# Reading side-chain swaps in a minibinder for a Sphingobium helix bundle

The target, a ClbS/DfsB family four-helix bundle protein from an unclassified Sphingobium (possibly a single domain): MTDPIADIRARFAPILAEVEGALARREEQYPALVQAGRMDQQAATREIEIWSAIVADWQRVVTGTGPQGTHATLQEKIEILIEGIARYGPALGREIATLSDNIRQDCLEISDHAYLSDRYGQRVARYIELLTSRDRLMDLAILYHSELPGSPLWRGFWRGIDAYLSFHQDARTTAKQHEAA

The starting minibinder, 71 residues long: MSFSDEDLLDFDLMDEEEKLFTKVLKPLIKKLFNKFSSPKKTNLTLEEIRKKFKKELKSFEFKNYYLKIFV

The site is mostly helical. It offers nonpolar surface around target Ile82, Ala86, Pro90, Leu92, Met138 and Ile142, with charged residues such as Glu79, Arg94, Arg134 and Asp135 alongside. The binder meets it chiefly through its second and third helices.

However plausible they look, all structures and binding effects here are computed, not measured. Each trial applies swaps to the best binder so far, the parent, and is judged against it.

## Trial 1

p.Lys54Met/p.Phe62Met seems to diminish predicted affinity. In the binder's third helix, Met54 reaches target Leu131 but cannot keep lysine's salt bridge to target Asp139. Met62 still touches target Ile96, Arg104 and Leu108, but loses the ring's contact with Ala97. Either loss could matter, and the parent stays.

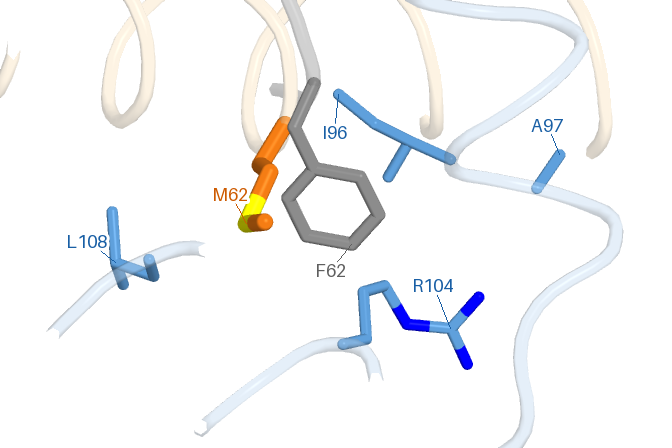
p.Phe62Met beside target Ile96, Ala97, Arg104 and Leu108, with the old side chain gray, the new one orange and target residues blue. These views use one predicted model apiece and draw its polar contacts as dashes; the description keeps to bonds found in a majority of the models.

## Trial 2

In the p.Phe21Leu/p.Pro39Lys variant, the modeled bond with the target is about as strong as in the parent. Leu21, in the second helix, keeps target Pro90 but lets go of Gly89, which binder Leu25 picks up, perhaps compensating. Loop residue 39 only grazed target Pro152 and now has no regular partner. Neither swap is kept.

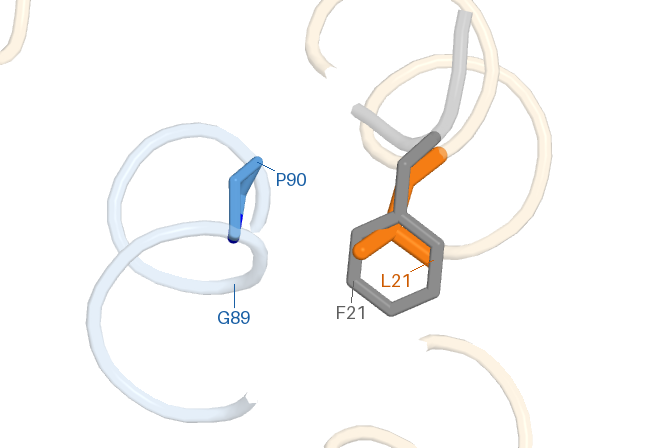
p.Phe21Leu beside target Gly89 and Pro90.

## Trial 3

The modeled complex suggests that p.Glu18Gly/p.Phe33Arg greatly loosens binding. No reliable placement emerges, so only the parent offers clues. There, binder Glu18 pairs with target Arg94, and binder Phe33 lies against target Ile82, Ala141, Ile142 and His145. Glycine removes the charge pair and may weaken the second helix, while arginine brings charge to a largely oily patch. The parent stands.

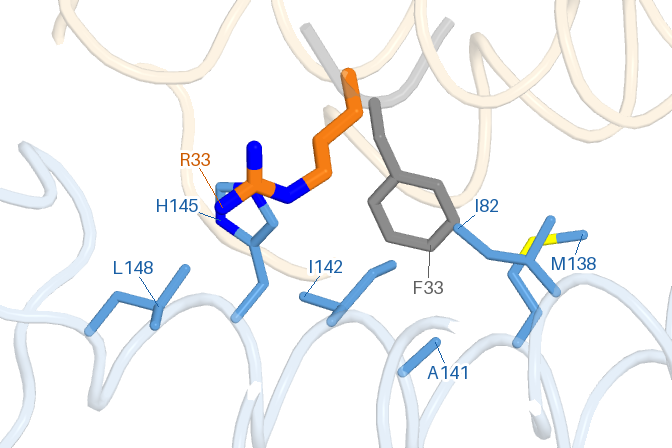
p.Phe33Arg, laid onto the parent's pose, near target Ile82, Ala141, Ile142 and His145.

## Trial 4

Summary for p.Lys55Ile/p.Glu61Met: a large predicted setback, with no trustworthy binding mode. In the parent's third helix, Lys55 pairs with target Glu109, and Glu61 pairs with target Arg134 while touching Leu92. Nonpolar replacements can form neither salt bridge, but that does not establish the cause; their shapes could matter too. Both are dropped.

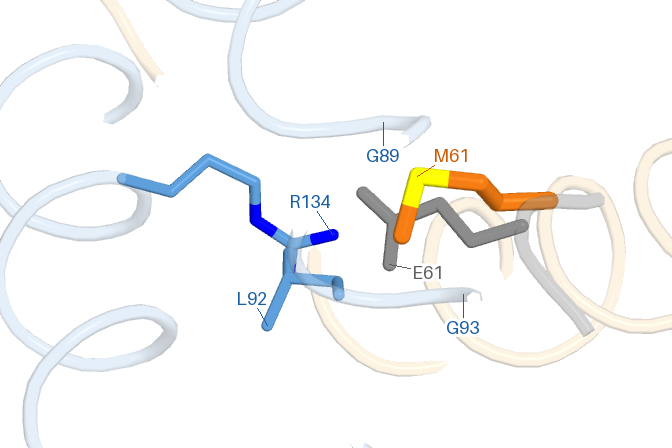
p.Glu61Met near target Gly89, Leu92, Gly93 and Arg134.

## Trial 5

Basically, p.Glu18Lys/p.Phe53Leu pushes predicted binding downward, and the binder's position becomes uncertain. Lysine puts a positive charge where binder Glu18 faced the positive target Arg94. Leucine offers less surface where binder Phe53 covered target Met138 and Ile142. Repulsion or poorer packing could be responsible, and the parent remains.

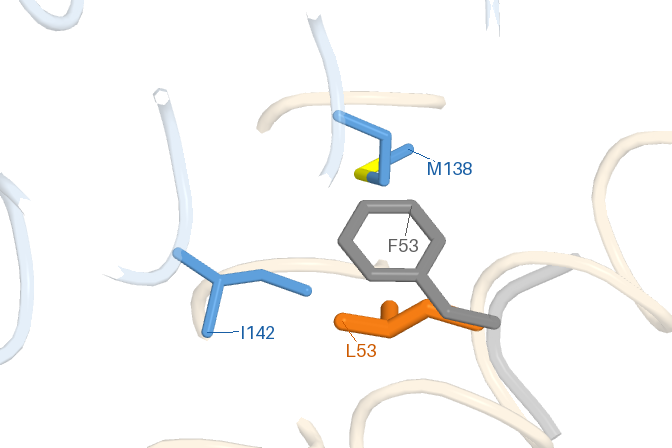
p.Phe53Leu near target Met138 and Ile142.

## Trial 6

p.Leu9Tyr/p.Leu57Trp appears to lower computed affinity, although both larger residues gain partners. Tyr9, in the first helix, hydrogen-bonds to target Arg25 and Arg26, and Trp57 adds target Met138 to leucine's contact with Arg134. But the binder shifts, separating its Glu18 from target Pro90 and Arg94, and its Phe21 from target Gly89. The added bulk may disturb the wider fit, and is not kept.

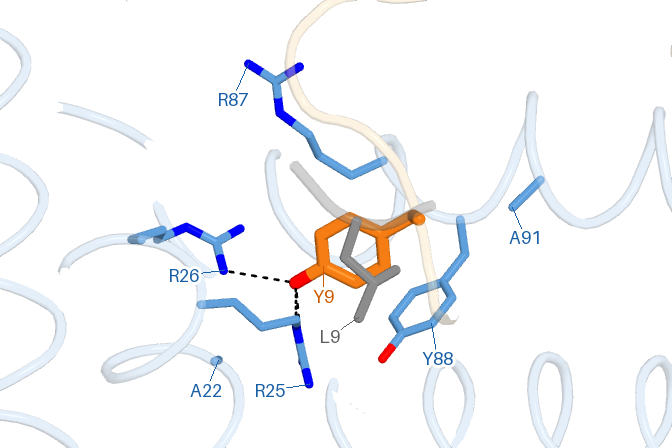
p.Leu9Tyr among target Arg25, Arg26, Arg87 and Tyr88.

## Trial 7

In the p.Leu25Pro/p.Tyr65Phe variant, the predicted bond is weaker than in the parent, with no dependable docking. Binder Leu25 rested against target Ala86 from within the second helix, which proline would likely distort. Phe65 retains the ring that lay over target Gly93, Arg94 and Ala97, losing only a hydroxyl. Proline is the likelier suspect, though untested alone. The parent stays.

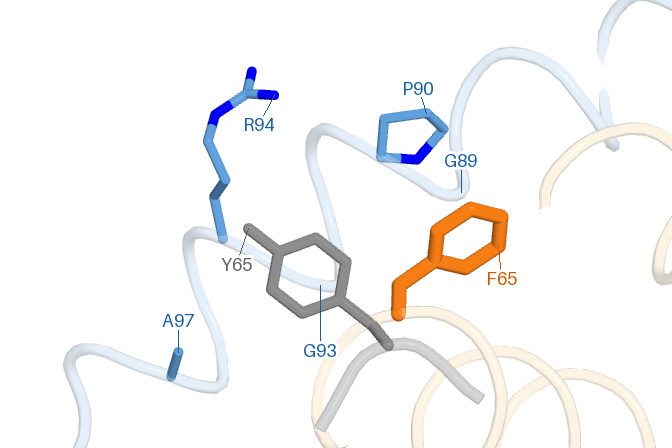
p.Tyr65Phe near target Gly93, Arg94 and Ala97.

## Trial 8

The modeled complex suggests that p.Phe3Leu/p.Ser4Val leaves binding about where it was. Both original residues, in the binder's opening loop, only brush target Arg126. Leu3 has no lasting contact, while Val4 meets target Glu129. This fringe probably contributes little, and the swaps are set aside.

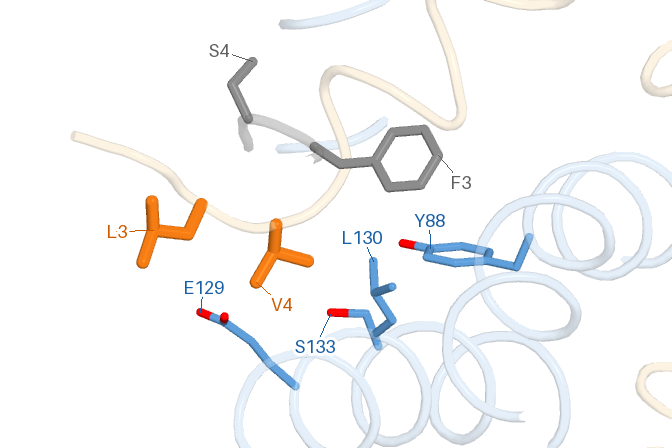
p.Phe3Leu/p.Ser4Val near target Tyr88, Glu129, Leu130 and Ser133, with the old binder laid onto the new pose.

## Trial 9

Summary for p.Thr22Ile/p.Leu57Lys: a severe setback in the prediction, which cannot place the binder reliably. Binder Thr22 sat against target Ala86 and Arg87, where the longer isoleucine may be crowded. Binder Leu57 leaned on target Arg134, which could repel lysine. The two effects cannot be separated, and the parent holds.

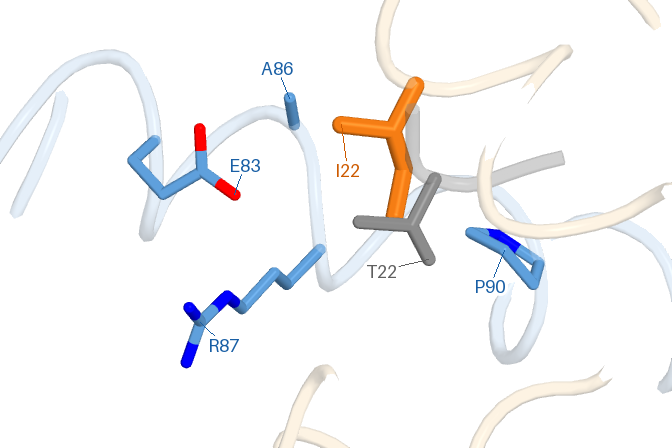
p.Thr22Ile near target Glu83, Ala86, Arg87 and Pro90.

## Trial 10

Basically, p.Thr22Ser/p.Lys58Ala sends expected binding downward. Without threonine's methyl, Ser22 only skims target Ala86, Arg87 and Pro90. Binder Lys58 lay along target Leu108 and Leu131 and hydrogen-bonded to the backbone of Cys107 and Ile110, a double job alanine cannot do. Both replacements look too small, and neither is kept.

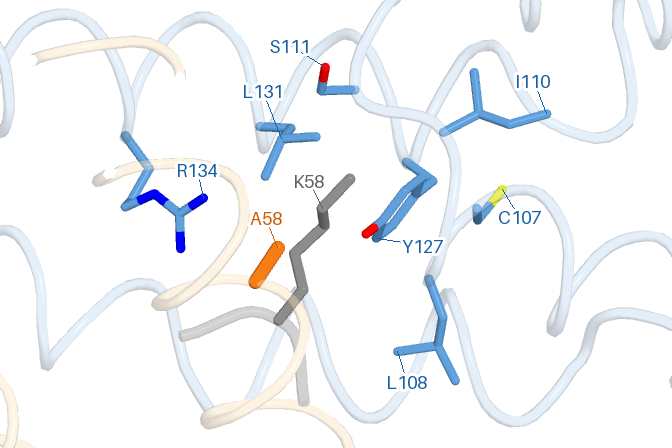
p.Lys58Ala near target Cys107, Leu108, Ile110 and Leu131.

## Trial 11

p.Phe11Tyr/p.Glu61Ile seems to leave predicted affinity intact. In a binder loop, Tyr11 loses phenylalanine's contact with target Arg87. Ile61 keeps target Leu92 but gives up the salt bridge to Arg134, while binder Arg50 gains target Ile142. That bridge therefore looks dispensable, so its loss alone is unlikely to explain trial 4. The parent is unchanged.

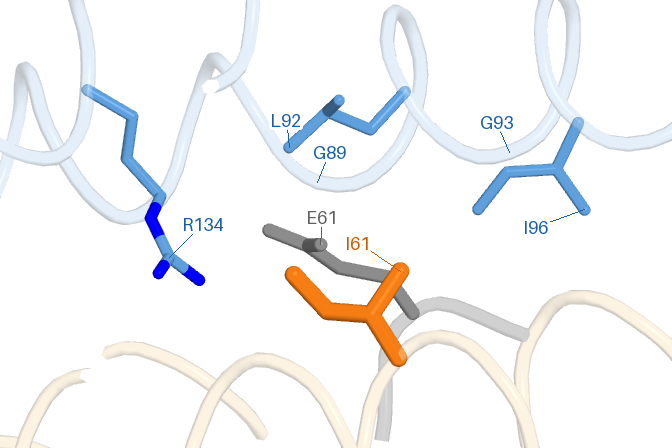
p.Glu61Ile beside target Gly89, Leu92, Ile96 and Arg134.

## Trial 12

In the p.Thr22Val/p.Glu61Ile variant, the computed bond is stronger than in the parent. Valine is threonine's size with a methyl replacing the hydroxyl; it keeps target Ala86 and Arg87 and adds Pro90. Ile61 again holds target Leu92 without the Arg134 bridge.

Comparison with trial 11 points toward Val22, although Tyr11 could have masked a benefit from Ile61 there. Valine may suit a space that serine underfills and isoleucine overfills. This variant becomes the parent.

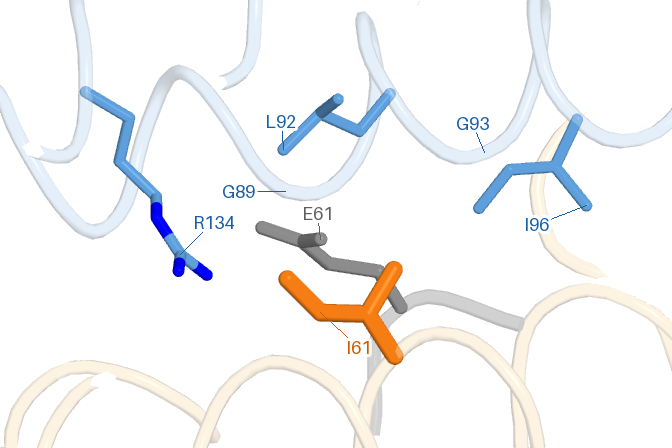
p.Glu61Ile beside target Gly89, Leu92, Gly93 and Arg134.

## Trial 13

The modeled complex suggests that p.Ile29Val/p.Phe70Gln loosens binding. In the second helix, the shorter Val29 keeps target Ile82 and Ile85 but no longer reaches Ala86. Binder residue 70 has no regular target contact in either form. Thinner packing at 29 is the more direct explanation, though binder Asp5 also loses its salt bridge to target Arg126. The parent stays.

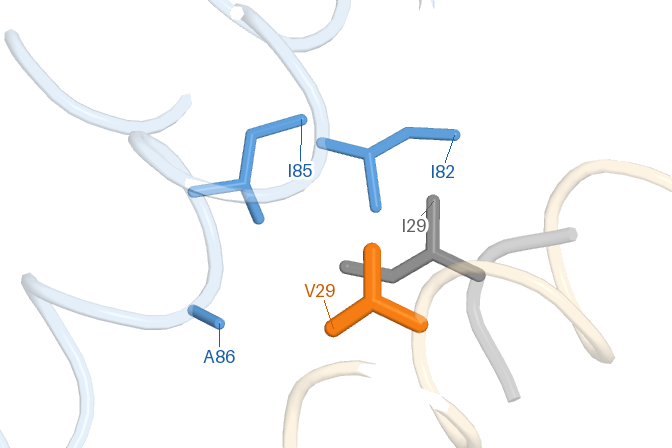
p.Ile29Val beside target Ile82, Ile85 and Ala86.

## Trial 14

Summary for p.Lys30Arg/p.Phe70His: a roughly neutral change in the prediction. Arg30 preserves lysine's salt bridge to target Glu79 while losing contact with Ile82, suggesting that either positive residue can serve. His70 stays clear of the target. The bridge from binder Asp5 to target Arg126 disappears here too, making it a poor explanation for trial 13. Neither swap is adopted.

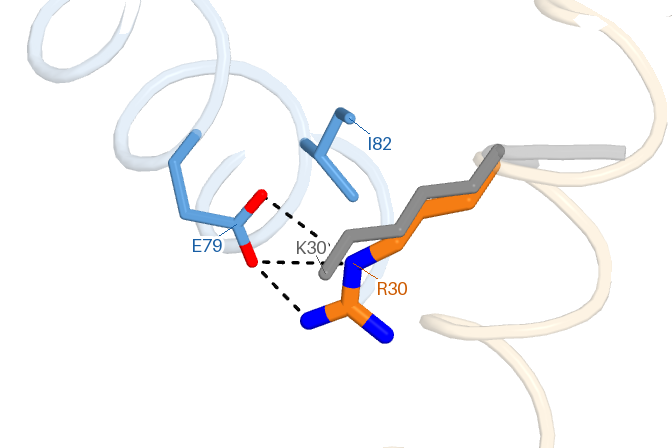
p.Lys30Arg beside target Glu79 and Ile82.

## Trial 15

Basically, p.Lys54Ser/p.Leu67Phe pushes predicted binding upward. Ser54 gives up the salt bridge to target Asp139, but hydrogen-bonds to Arg134 and Asp135 and still touches Met138. Binder Arg50 gains a bridge to target Asp135. A short polar residue may fit here better than lysine or trial 1's methionine. Residue 67 has no consistent target contact before or after, though it could act indirectly. Both swaps enter the parent.

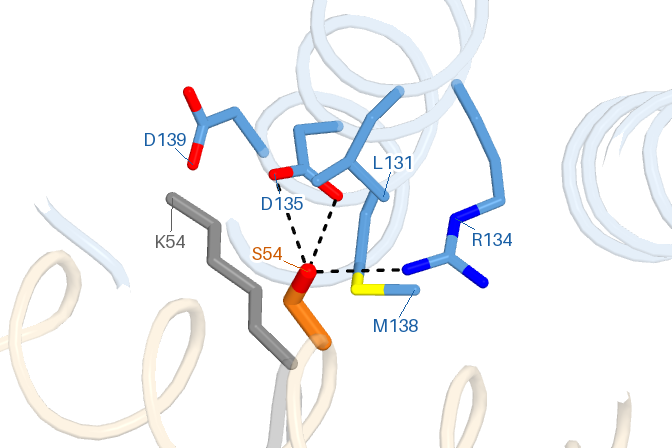
p.Lys54Ser among target Arg134, Asp135, Met138 and Asp139.

## Trial 16

p.Glu6Tyr/p.Phe33Leu seems to enhance modeled affinity. Leu33 keeps target Ala141, Ile142 and His145 but releases Ile82, which binder Lys26 now touches. Binder Asn34 gains a hydrogen bond to target His145, and binder Pro39 meets target Pro152. Unlike arginine, leucine stays nonpolar, and its smaller size may let its neighbors settle. Residue 6 merely trades a glancing contact with target Arg126 for one with Glu129, but its share is unknown. Both swaps carry forward.

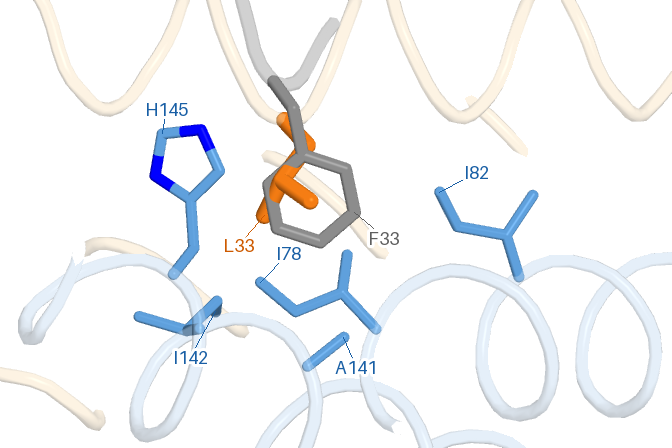
p.Phe33Leu near target Ile82, Ala141, Ile142 and His145.

## Trial 17

In the p.Ser2Ile/p.Leu13Ser variant, the predicted bond is about as strong as in the parent. Binder residue 2 has no steady partner either way, and Ser13 loses leucine's faint contacts with target Gln29 and Arg38. Binder Asp12 gains a salt bridge to target Arg38 without evident benefit. These loop positions appear tolerant, and the parent stays.

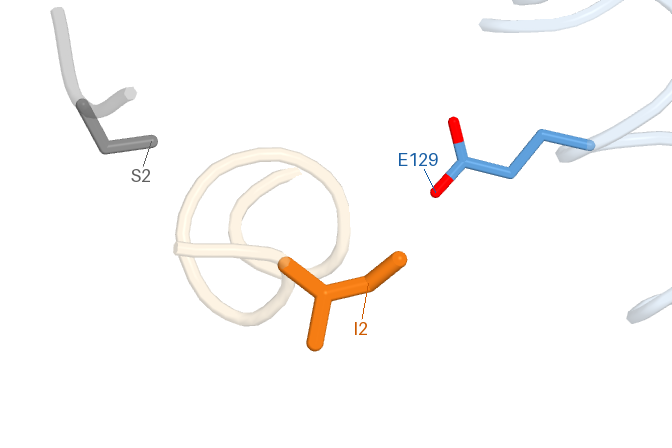
p.Ser2Ile near target Glu129, with the old binder laid onto the new pose.

## What this target wants

The best design comes from trial 16 and carries p.Glu6Tyr/p.Thr22Val/p.Phe33Leu/p.Lys54Ser/p.Glu61Ile/p.Leu67Phe. It is predicted to bind far better than the start, with a confidently modeled interface.

Its sequence: MSFSDYDLLDFDLMDEEEKLFVKVLKPLIKKLLNKFSSPKKTNLTLEEIRKKFSKELKSFIFKNYYFKIFV

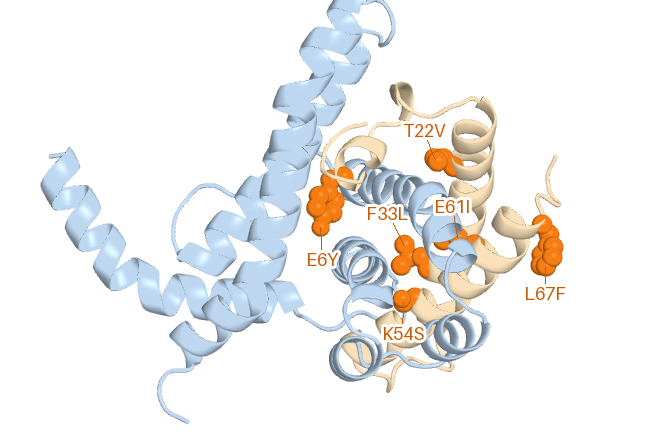
The final complex, with the target pale blue, the binder pale orange and side chains that differ from the start as orange spheres.

Since swaps came in pairs, preferences at single positions are inferences. Along the binder's second helix, the predictions favor nonpolar residues of well-matched size: Val22 against target Ala86 and Pro90, Ile29 against target Ile82, Ile85 and Ala86, and Leu33 against target Ala141, Ile142 and His145. On the third helix, they favor Phe53 over target Met138 and Ile142, Leu57 beside target Arg134, Ile61 at target Leu92, and Phe62 at target Ile96 and Leu108.

Among polar residues, they favor an acid at binder 18 facing target Arg94, a positive charge at 30 facing target Glu79, a small hydrogen-bonding residue at 54 near target Asp135, and a long lysine at 58 reaching the backbone of target Cys107.

They argue against proline within the second helix, positive charge at binder 18, 33 or 57, trimming 29 or 58, and bulk that displaces the binder. Above all, they favor a close fit along both helices over extra contacts at the edges.